Our target is a stress-response A/B barrel domain-containing protein from Bacteroidota: MKFYRPIVILVTVAMFMLTSCESSTNSPEKGIITHTVFFKLKHPKGSEAEKEFLAQAVALKSINTVMNMTQVTEIGQKNDFDLGLTMQFKNQADYDTYSNHPDHVEFVKNVWDKEVVDFMEIDYIVE

Our starting binder is an antibody Fv: VH: EVQLVESGAEVKKPGSSVKVSCKASGYTFSNYATHWVRQAPGQGLEWMGGIYAGRGHTYYAQKFQGRVTITADESTSTAYMELSSLRSEDTAVYYCARGKRNILGVLAVWGQGTTVTVSS VL: QSALTQPASVSGSLGQSVTISCTGTSSDIGDYGLFSWYQQHPGKAPNLMIYETKRHSGVSNRFSGSKSGNTASLTISGLQAEDEADYYCSSRITLSDRVFGGGTKLTVL

Folding the sequences together gives this model.
């Protein structure tokens, strides 16, 4: 994509009619819940156990109410977490479906509760 | 001012239950974990469990699994700890404590303690 | 079953320094557990003093914490009479697993 530059002007015309789906990502609609969690694991950074934890956590994106799950890294110096996940839900009912989903419940009980040392959760909506 | 205020002292018979409340003020309750720690007379501190009210996640020490129930009411910013099948060795001061915003498991703010006496 | 070992008592004279140790075993704590230190005066609730190696807000710079391997240490310099109290270490190993040491009574002579 970056290397078609001599013809930048021609690209703008082609994208106009086919990009209706991309315009929906400019900002969340009111009522969309953004769920963020930052956490510290008992595992050494870069360890196989850390990678296995993250793979299991990210696999929860397959729950059909989860939108835009993203793994992030905390780079701020005001707290001691390392890792984070962000995701979105259309409404509270979809969030509750995720929270009560058997895959999520099993992950919390068998993995999260046993491998997380501490965490911070921030949920928000667009005003 | 950040405060945790616990319910009053209780005298209980063996085999009964006790429910201690912990009312939080001065902060957004759902952003913090609330923990329960007890201390028998002349003894050390013992962690019983906690709740992260924002998600309703509860955590129980293995010793108390099956006997302790920790709940929270976000509308009143109040946590509860209920201990069932009381024995004389459950006589203790029961503390609630709150974590820090960015280190939820550290016990940064403490209630005044609730004395529970279990005697026949 | 997790356990943290502290000396039952330590003593020091006014103006001196003392160090309280807190040791776990590998089966009783994780290497990446969160260590914290609490001060408790008679009849009062505990107070957070140190978490990891950082002082809690409002705690005197006479208090310092360190951690090496499975041992945490609380050092109190320039001992004052008000430092006479019980001191507890704690380790949060996971969300469902936290332990306290047995406590150390500090006597200021």
């Amino acid at each position: 994509m970056k290397f078609y530059r001599p013809i930048v002007i021609l690209v703008t015309v082609a994208m106009f009619m086919l990009t209706s789906c991309e315009s929906s990502t400019n900002s969340p609609e009111k009522g969309i819940i953004t769920h963020t969690v930052f956490f510290k694991l008992k595992h050494p950074k870069g360890s196989e156990a850390e990678k296995e934890f993250l793979a299991q956590a990210v696999a929860l994106k397959s729950i059909n109410t989860v939108m835009n799950m993203t793994q992030v890294t905390e780079i701020g110096q005001k707290n001691d977490f390392d890792l984070g996940l962000t995701m979105q839900f259309k409404n509270q009912a979809d969030y509750d479906t995720y929270s009560n989903h058997p895959d999520h419940v099993e992950f919390v009980k068998n993995v999260w509760d046993k491998e997380v040392v501490d965490f911070m959760e921030i949920d928000y909506i667009v005003e | 001012e950040v405060q945790l205020v616990e319910s009053g002292a209780e005298v209980k018979k063996p085999g009964s239950s006790v429910k201690v409340s912990c009312k939080a003020s001065g902060y957004t309750f759902s952003n913090y974990a609330t923990h329960w720690v007890r201390q028998a007379p002349g003894q050390g501190l013992e962690w019983m469990g906690g709740i992260y009210a924002g998600r309703g996640h509860t955590y129980y020490a293995q010793k108390f699994q099956g006997r302790v129930t920790i709940t929270a009411d976000e509308s009143t910013s109040t946590a509860y700890m209920e201990l069932s099948s009381l024995r004389s060795e459950d006589t203790a001061v029961y503390y609630c404590a709150r974590g820090k915003r960015n280190i939820l498991g550290v016990l940064a703010v403490w209630g005044q303690g609730t004395t529970v006496t279990v005697s026949s | 079953q997790s356990a943290l070992t502290q000396p039952a008592s330590v003593s020091g004279s006014l103006g001196q320094s003392v160090t309280i140790s807190c040791t776990g075993t590998s089966s009783d704590i994780g290497d990446y557990g969160l260590f914290s230190w609490y001060q408790q005066h008679p009849g009062k609730a505990p107070n957070l003093m140190i978490y990891e190696t950082k002082r809690h807000s409002g705690v005197s710079n006479r208090f310092s914490g360190s951690k090496s391997g499975n041992t945490a240490s609380l050092t109190i310099s320039g001992l004052q009479a008000e430092d006479e109290a019980d001191y507890y270490c704690s380790s949060r190993i996971t969300l469902s697993d936290r332990v306290f040491g047995g406590g150390t009574k500090l006597t200021v002579l």

The site centres on target residues Trp112 to Asp123, where a helix leads into a strand. Along that strand, hydrophobic Val117, Phe119 and Met120 lie among acidic Asp118, Glu121 and Asp123. Two target loops, around Lys42 and Asn79, flank this surface.

Binder residues carry a VH or VL label and are numbered sequentially along each chain; unlabelled residues belong to the target. We compare each variant with the best design so far, which we call the parent. However believable they look, all the structures and binding effects here are computed, not measured.

## Variant 1: VH Leu104Ala / VL Arg92Val

We begin with two changes at the strand. VH Leu104, in CDR-H3, rests on Phe119 and hydrogen-bonds to Asp118 through its own backbone. VL Arg92, in CDR-L3, makes a salt bridge to Asp118 and a hydrogen bond to the Val117 backbone.

Predicted affinity holds level, so we keep the parent. The alanine retains the backbone bond, and the valine lies against Val117. VH His57 and VH Tyr59 now meet Phe119, perhaps compensating for the missing leucine.

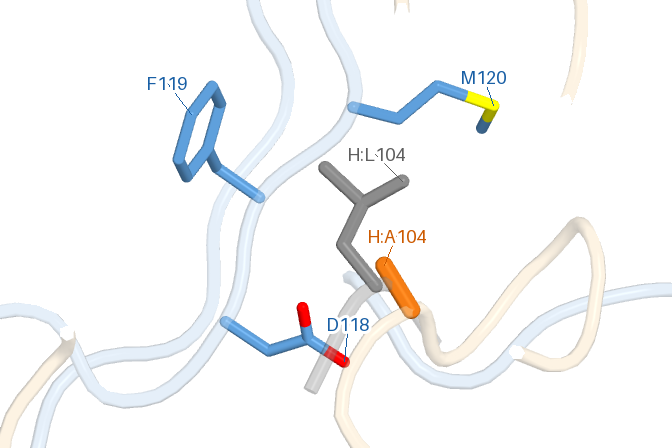
VH Leu104Ala beside Asp118, Phe119 and Met120, with the old side chain gray, the new one orange and the target blue. These views use one predicted model apiece and draw its polar contacts as dashes; the text follows the consensus of the predictions, so the two can differ.

## Variant 2: VL Leu95Val

In CDR-L3, VL Leu95 nestles among Trp112, Asp113, Val116 and Phe119, and pairs its backbone with that of Val116. What happens if we shorten it?

Predicted affinity falls. The variant cannot be placed reliably on the target, so we can only suspect that valine is too short for this pocket.

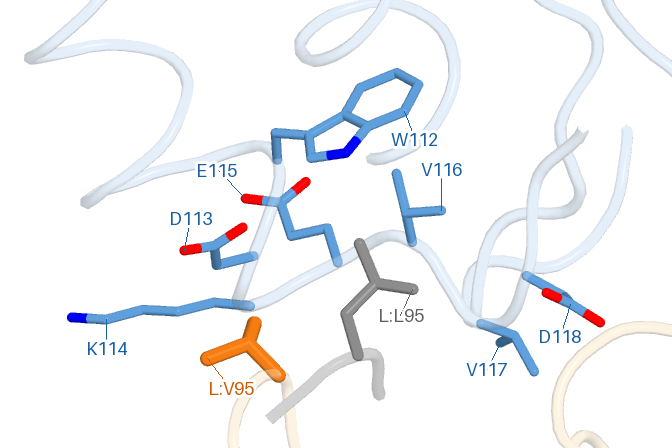
VL Leu95Val overlaid on the parent's pose, with target residues Trp112 to Asp118.

## Variant 3: VL Tyr32Phe

Over in CDR-L1, VL Tyr32 lies against Lys42, His43 and Pro44. This change removes only its hydroxyl.

The prediction hardly moves, and the parent stays. Phenylalanine touches the same residues, suggesting that the hydroxyl adds little.

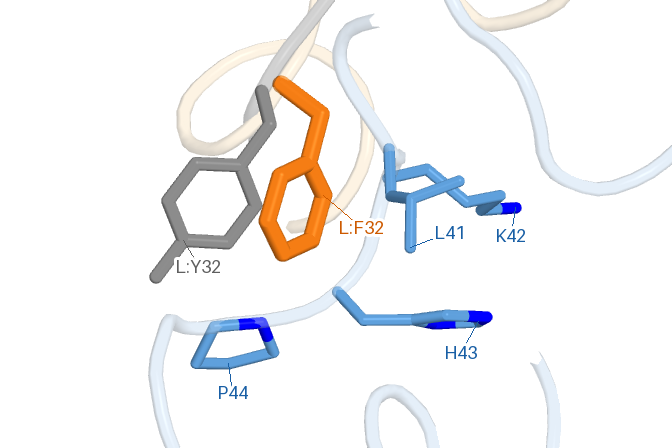
VL Tyr32Phe with target Leu41, Lys42, His43 and Pro44.

## Variant 4: VH Ile103Ser

VH Ile103, in CDR-H3, only grazes Asp80, Phe81 and Asp118. Serine is smaller and polar.

This brings a predicted gain, and the variant becomes our parent. The serine hydrogen-bonds to Asp118, while nearby VH Arg101 picks up a bond to the Glu121 backbone. A hydroxyl probably suits the neighbouring carboxylate better than a hydrocarbon does.

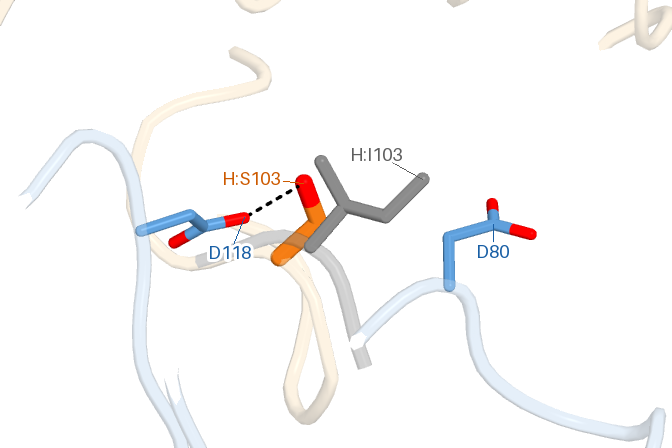
VH Ile103Ser with target Asp80 and Asp118.

## Variant 5: VL Leu95Val

On the new parent, we again shorten the leucine that contacts Trp112, Asp113, Val116 and Phe119.

We get a predicted loss, this time with a pose to inspect. Valine keeps the backbone bond to Val116 but no longer reaches Trp112, and among other shifts, VH Arg101 loses its bond to Glu121. Leucine's extra length seems to matter.

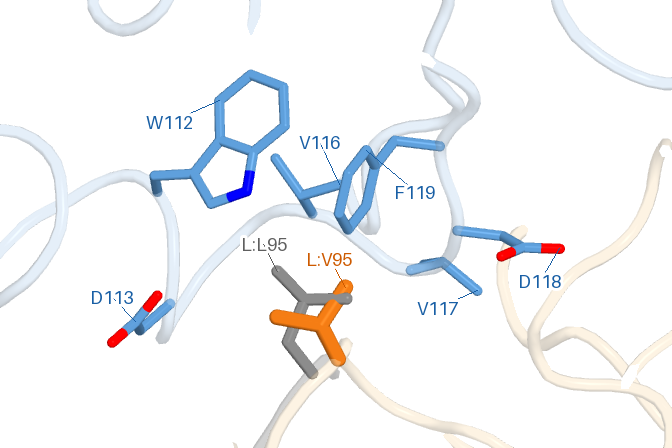
VL Leu95Val with target Trp112, Asp113 and Val116 to Phe119.

## Variant 6: VH Ser103Glu

Now the serine that hydrogen-bonds to Asp118 becomes a longer, charged residue.

Predicted affinity falls. Glutamate lies against Phe119 with no bond to Asp118, and the link from VH Arg101 to Glu121 disappears too. The likely trouble is that a carboxylate cannot replace serine as a donor and would repel Asp118.

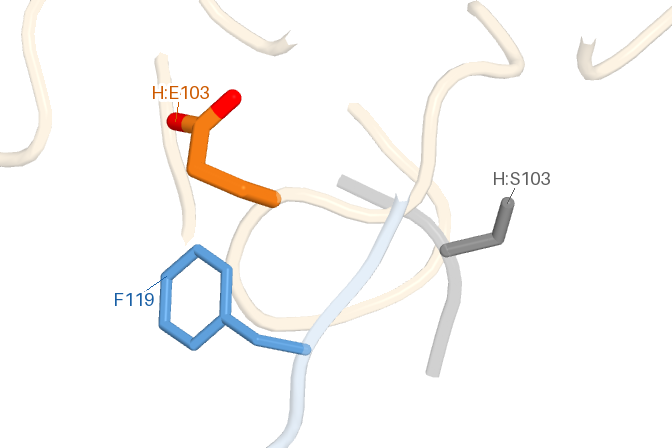
VH Ser103Glu beside target Phe119, with the parent overlaid on the variant's pose.

## Variant 7: VH Arg101Phe

Staying in CDR-H3, we put an aromatic ring in place of VH Arg101, which leans on Met120 and bonds to the Glu121 backbone.

The result is a predicted loss. Phenylalanine finds no stable contact, and some packing by CDR-H2 and CDR-L3 goes as well. Arginine's reach and hydrogen-bond donors presumably fit this stretch of strand better.

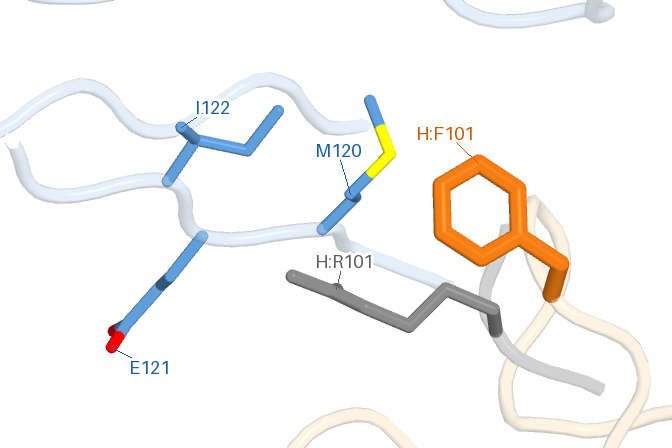
VH Arg101Phe with target Met120, Glu121 and Ile122.

## Variant 8: VL Asp31Arg

VL Asp31, in CDR-L1, just brushes Lys40. Here we reverse its charge.

Predicted affinity falls sharply, and no dependable pose emerges. Arginine might be repelled by Lys40 and Lys42, or might disturb its own loop, but so faint a contact does not explain so large an effect.

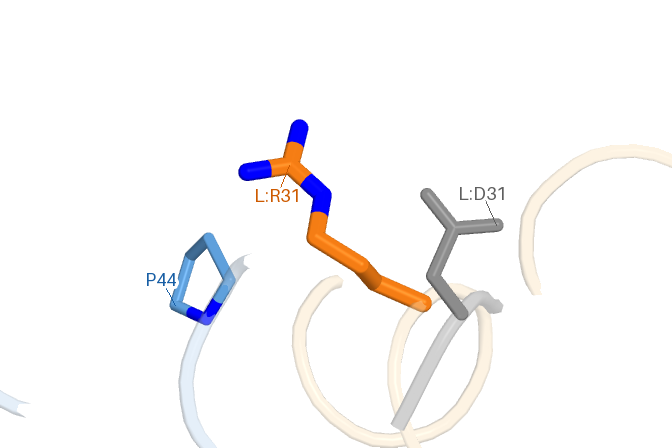
VL Asp31Arg overlaid on the parent's pose, with target Pro44.

## Variant 9: VH Tyr52Asn

In CDR-H2, VH Tyr52 sits against Phe119 and Glu121. We exchange its ring for a short amide.

The predicted loss is large, and the binder's placement becomes uncertain. Asparagine probably cannot supply the broad surface that tyrosine presents to Phe119.

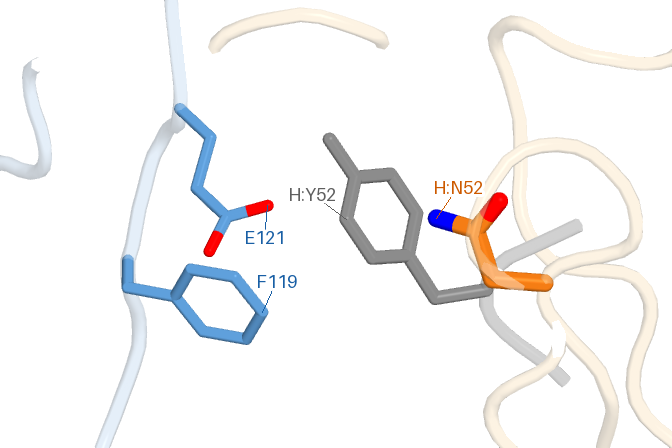
VH Tyr52Asn with target Phe119 and Glu121.

## Variant 10: VL Ile93Tyr/Leu95Val

Two CDR-L3 neighbours change together. VL Ile93 skims Lys42 and Val117, while VL Leu95 occupies the pocket by Trp112 and Phe119.

Predicted affinity falls steeply, leaving no trustworthy pose. Valine alone costs less on this parent, so the bulky tyrosine appears to add harm, possibly by crowding the loop.

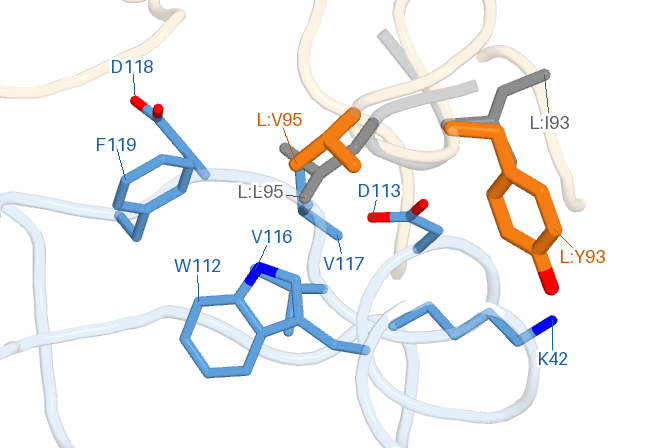
VL Ile93Tyr/Leu95Val with target Lys42, Trp112, Asp113 and Val116 to Phe119.

## Variant 11: VL Tyr32Ser

We return to VL Tyr32 and remove the whole ring that covers Lys42, His43 and Pro44.

Predicted affinity is essentially unchanged, so the parent keeps its tyrosine. Serine hydrogen-bonds to the Lys42 backbone, which may offset the lost packing.

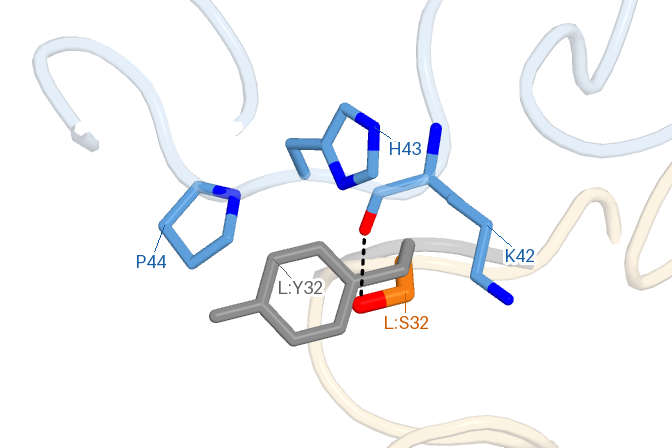
VL Tyr32Ser with target Lys42, His43 and Pro44.

## Variant 12: VH Arg55Gln

VH Arg55, in CDR-H2, forms salt bridges with Glu121 and Asp123, and both touches and hydrogen-bonds to the target's Tyr95. Glutamine is polar but neutral.

Here we see a predicted loss. Glutamine bonds to Tyr95 and Asp123 and rests on Glu121, but the salt bridges are gone, as is the bond from VH Arg101 to Glu121. This acidic patch apparently prefers a positive charge.

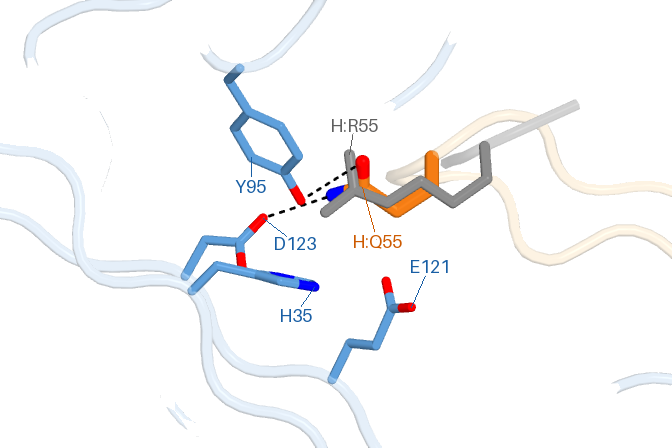
VH Arg55Gln with target His35, Tyr95, Glu121 and Asp123.

## Variant 13: VH Tyr59Leu / VL Ile93Val

Both old residues make only glancing contact: VH Tyr59, in CDR-H2, with Asp113 and Phe119, and VL Ile93 with Lys42 and Val117.

The prediction stays about level, and neither change is kept. Leucine settles against Asp113, valine remains peripheral, and contacts gained and lost elsewhere may cancel out.

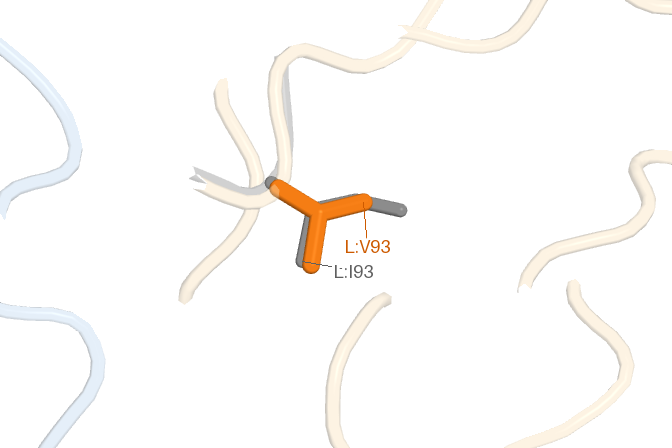
VL Ile93Val, with no target residue near enough to draw.

## Variant 14: VL Arg92Thr/Thr94Ser

Back in CDR-L3, VL Arg92 has its salt bridge to Asp118, and VL Thr94 touches Lys42 and Lys114. Both side chains shrink.

Predicted affinity rises, and we carry both changes forward. VL Thr92 lies against Val117. VL Ser94 still touches Lys114 and hydrogen-bonds to the Asp113 backbone, as the backbone of VL Leu95 now does too. Smaller residues may let the loop sit more snugly, though we cannot credit either change alone.

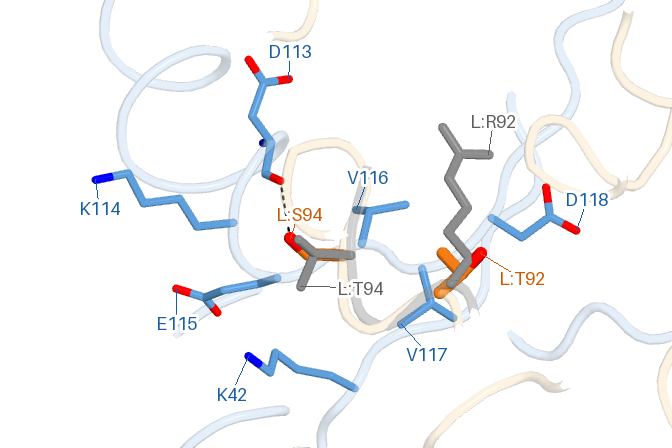
VL Arg92Thr/Thr94Ser with target Lys42 and Asp113 to Asp118.

## Variant 15: VH Asn102Lys/Ser103Ile

In CDR-H3, VH Asn102 hydrogen-bonds to Asn79 and touches Phe81. It becomes lysine, while VH Ser103, the partner of Asp118, reverts to isoleucine.

Together they give a predicted loss. Lysine still bonds to Asn79 and now meets Met120, whereas isoleucine touches Asp118 without bonding. Variant 4 makes the missing hydroxyl a likely cause, but the lysine's share is unknown.

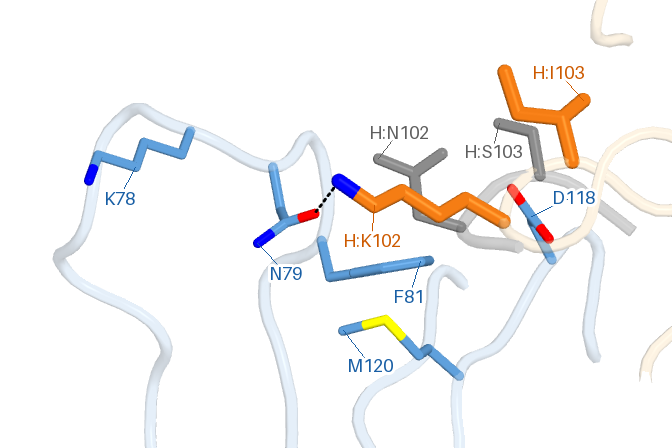
VH Asn102Lys/Ser103Ile with target Lys78, Asn79, Phe81, Asp118 and Met120.

## Variant 16: VL Ser96Glu

VL Ser96, in CDR-L3, hydrogen-bonds to the Asp113 backbone through both its hydroxyl and its own backbone. We give it a negative charge.

Predicted affinity rises, making this the new parent. Glutamate keeps the backbone pairing, rests against Asp113 and forms a salt bridge with Lys114. That attraction seems to outweigh the lost hydroxyl and the nearby negative charge of Asp113.

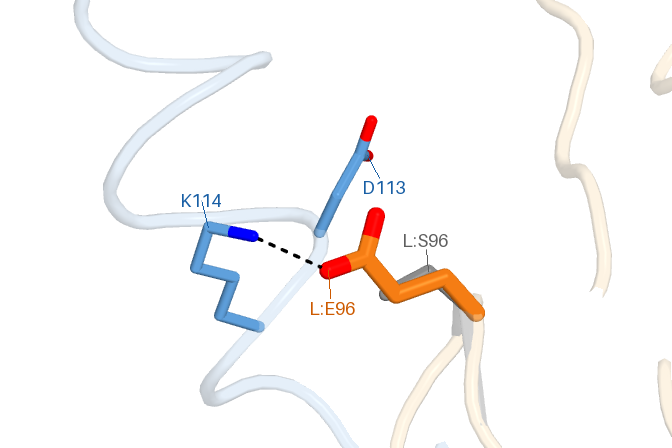
VL Ser96Glu with target Asp113 and Lys114.

## Variant 17: VL Ser94Met

VL Ser94 touches Lys114 and bonds to the Asp113 backbone. Methionine offers a longer, nonpolar side chain.

The outcome is a large predicted loss. Methionine still touches Lys114, but the serine's bond is gone, along with the backbone bonds from VL Leu95 and VL Glu96 to Asp113. The extra bulk probably lifts the loop off the helix.

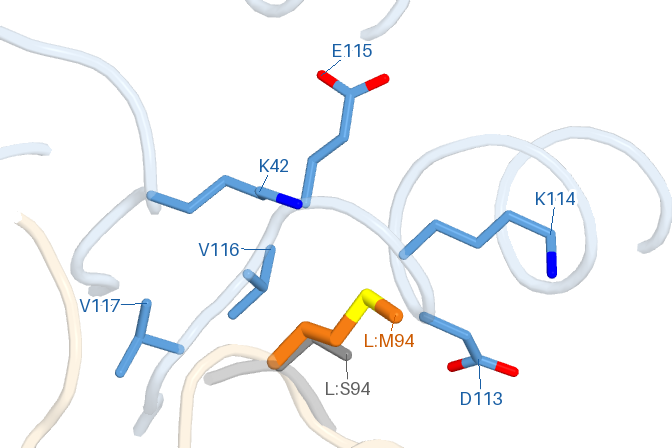
VL Ser94Met with target Lys42 and Asp113 to Val117.

## What the predictions favor

The best design is variant 16, which carries VH Ile103Ser and VL Arg92Thr/Thr94Ser/Ser96Glu and has a far higher predicted affinity than the start. Its interface is modelled with confidence, and its sequence is: VH: EVQLVESGAEVKKPGSSVKVSCKASGYTFSNYATHWVRQAPGQGLEWMGGIYAGRGHTYYAQKFQGRVTITADESTSTAYMELSSLRSEDTAVYYCARGKRNSLGVLAVWGQGTTVTVSS VL: QSALTQPASVSGSLGQSVTISCTGTSSDIGDYGLFSWYQQHPGKAPNLMIYETKRHSGVSNRFSGSKSGNTASLTISGLQAEDEADYYCSSTISLEDRVFGGGTKLTVL

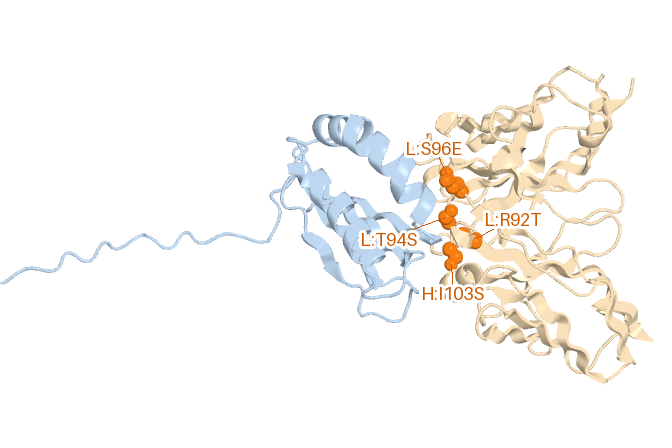
The whole final complex, with the target pale blue, the binder pale orange and side chains that differ from the start as orange spheres.

So what does this target want? Along the strand, the predictions favor a small hydrogen-bond donor at VH 103 for Asp118, arginine at VH 101 for the Glu121 backbone, and a positive charge at VH 55 for Glu121 and Asp123. They also favor an aromatic ring at VH 52 against Phe119.

At the helix, they favor a CDR-L3 that pairs its backbone with Asp113 and Val116. That goes with threonine and serine together at VL 92 and VL 94, leucine at VL 95 to reach Trp112, and glutamate at VL 96 for Lys114. VL 32 is more forgiving, accepting either a ring or a serine.

The same predictions warn against glutamate or isoleucine at VH 103, arginine at VL 31, a shorter residue at VL 95, and bulk at VL 94 or, probably, VL 93.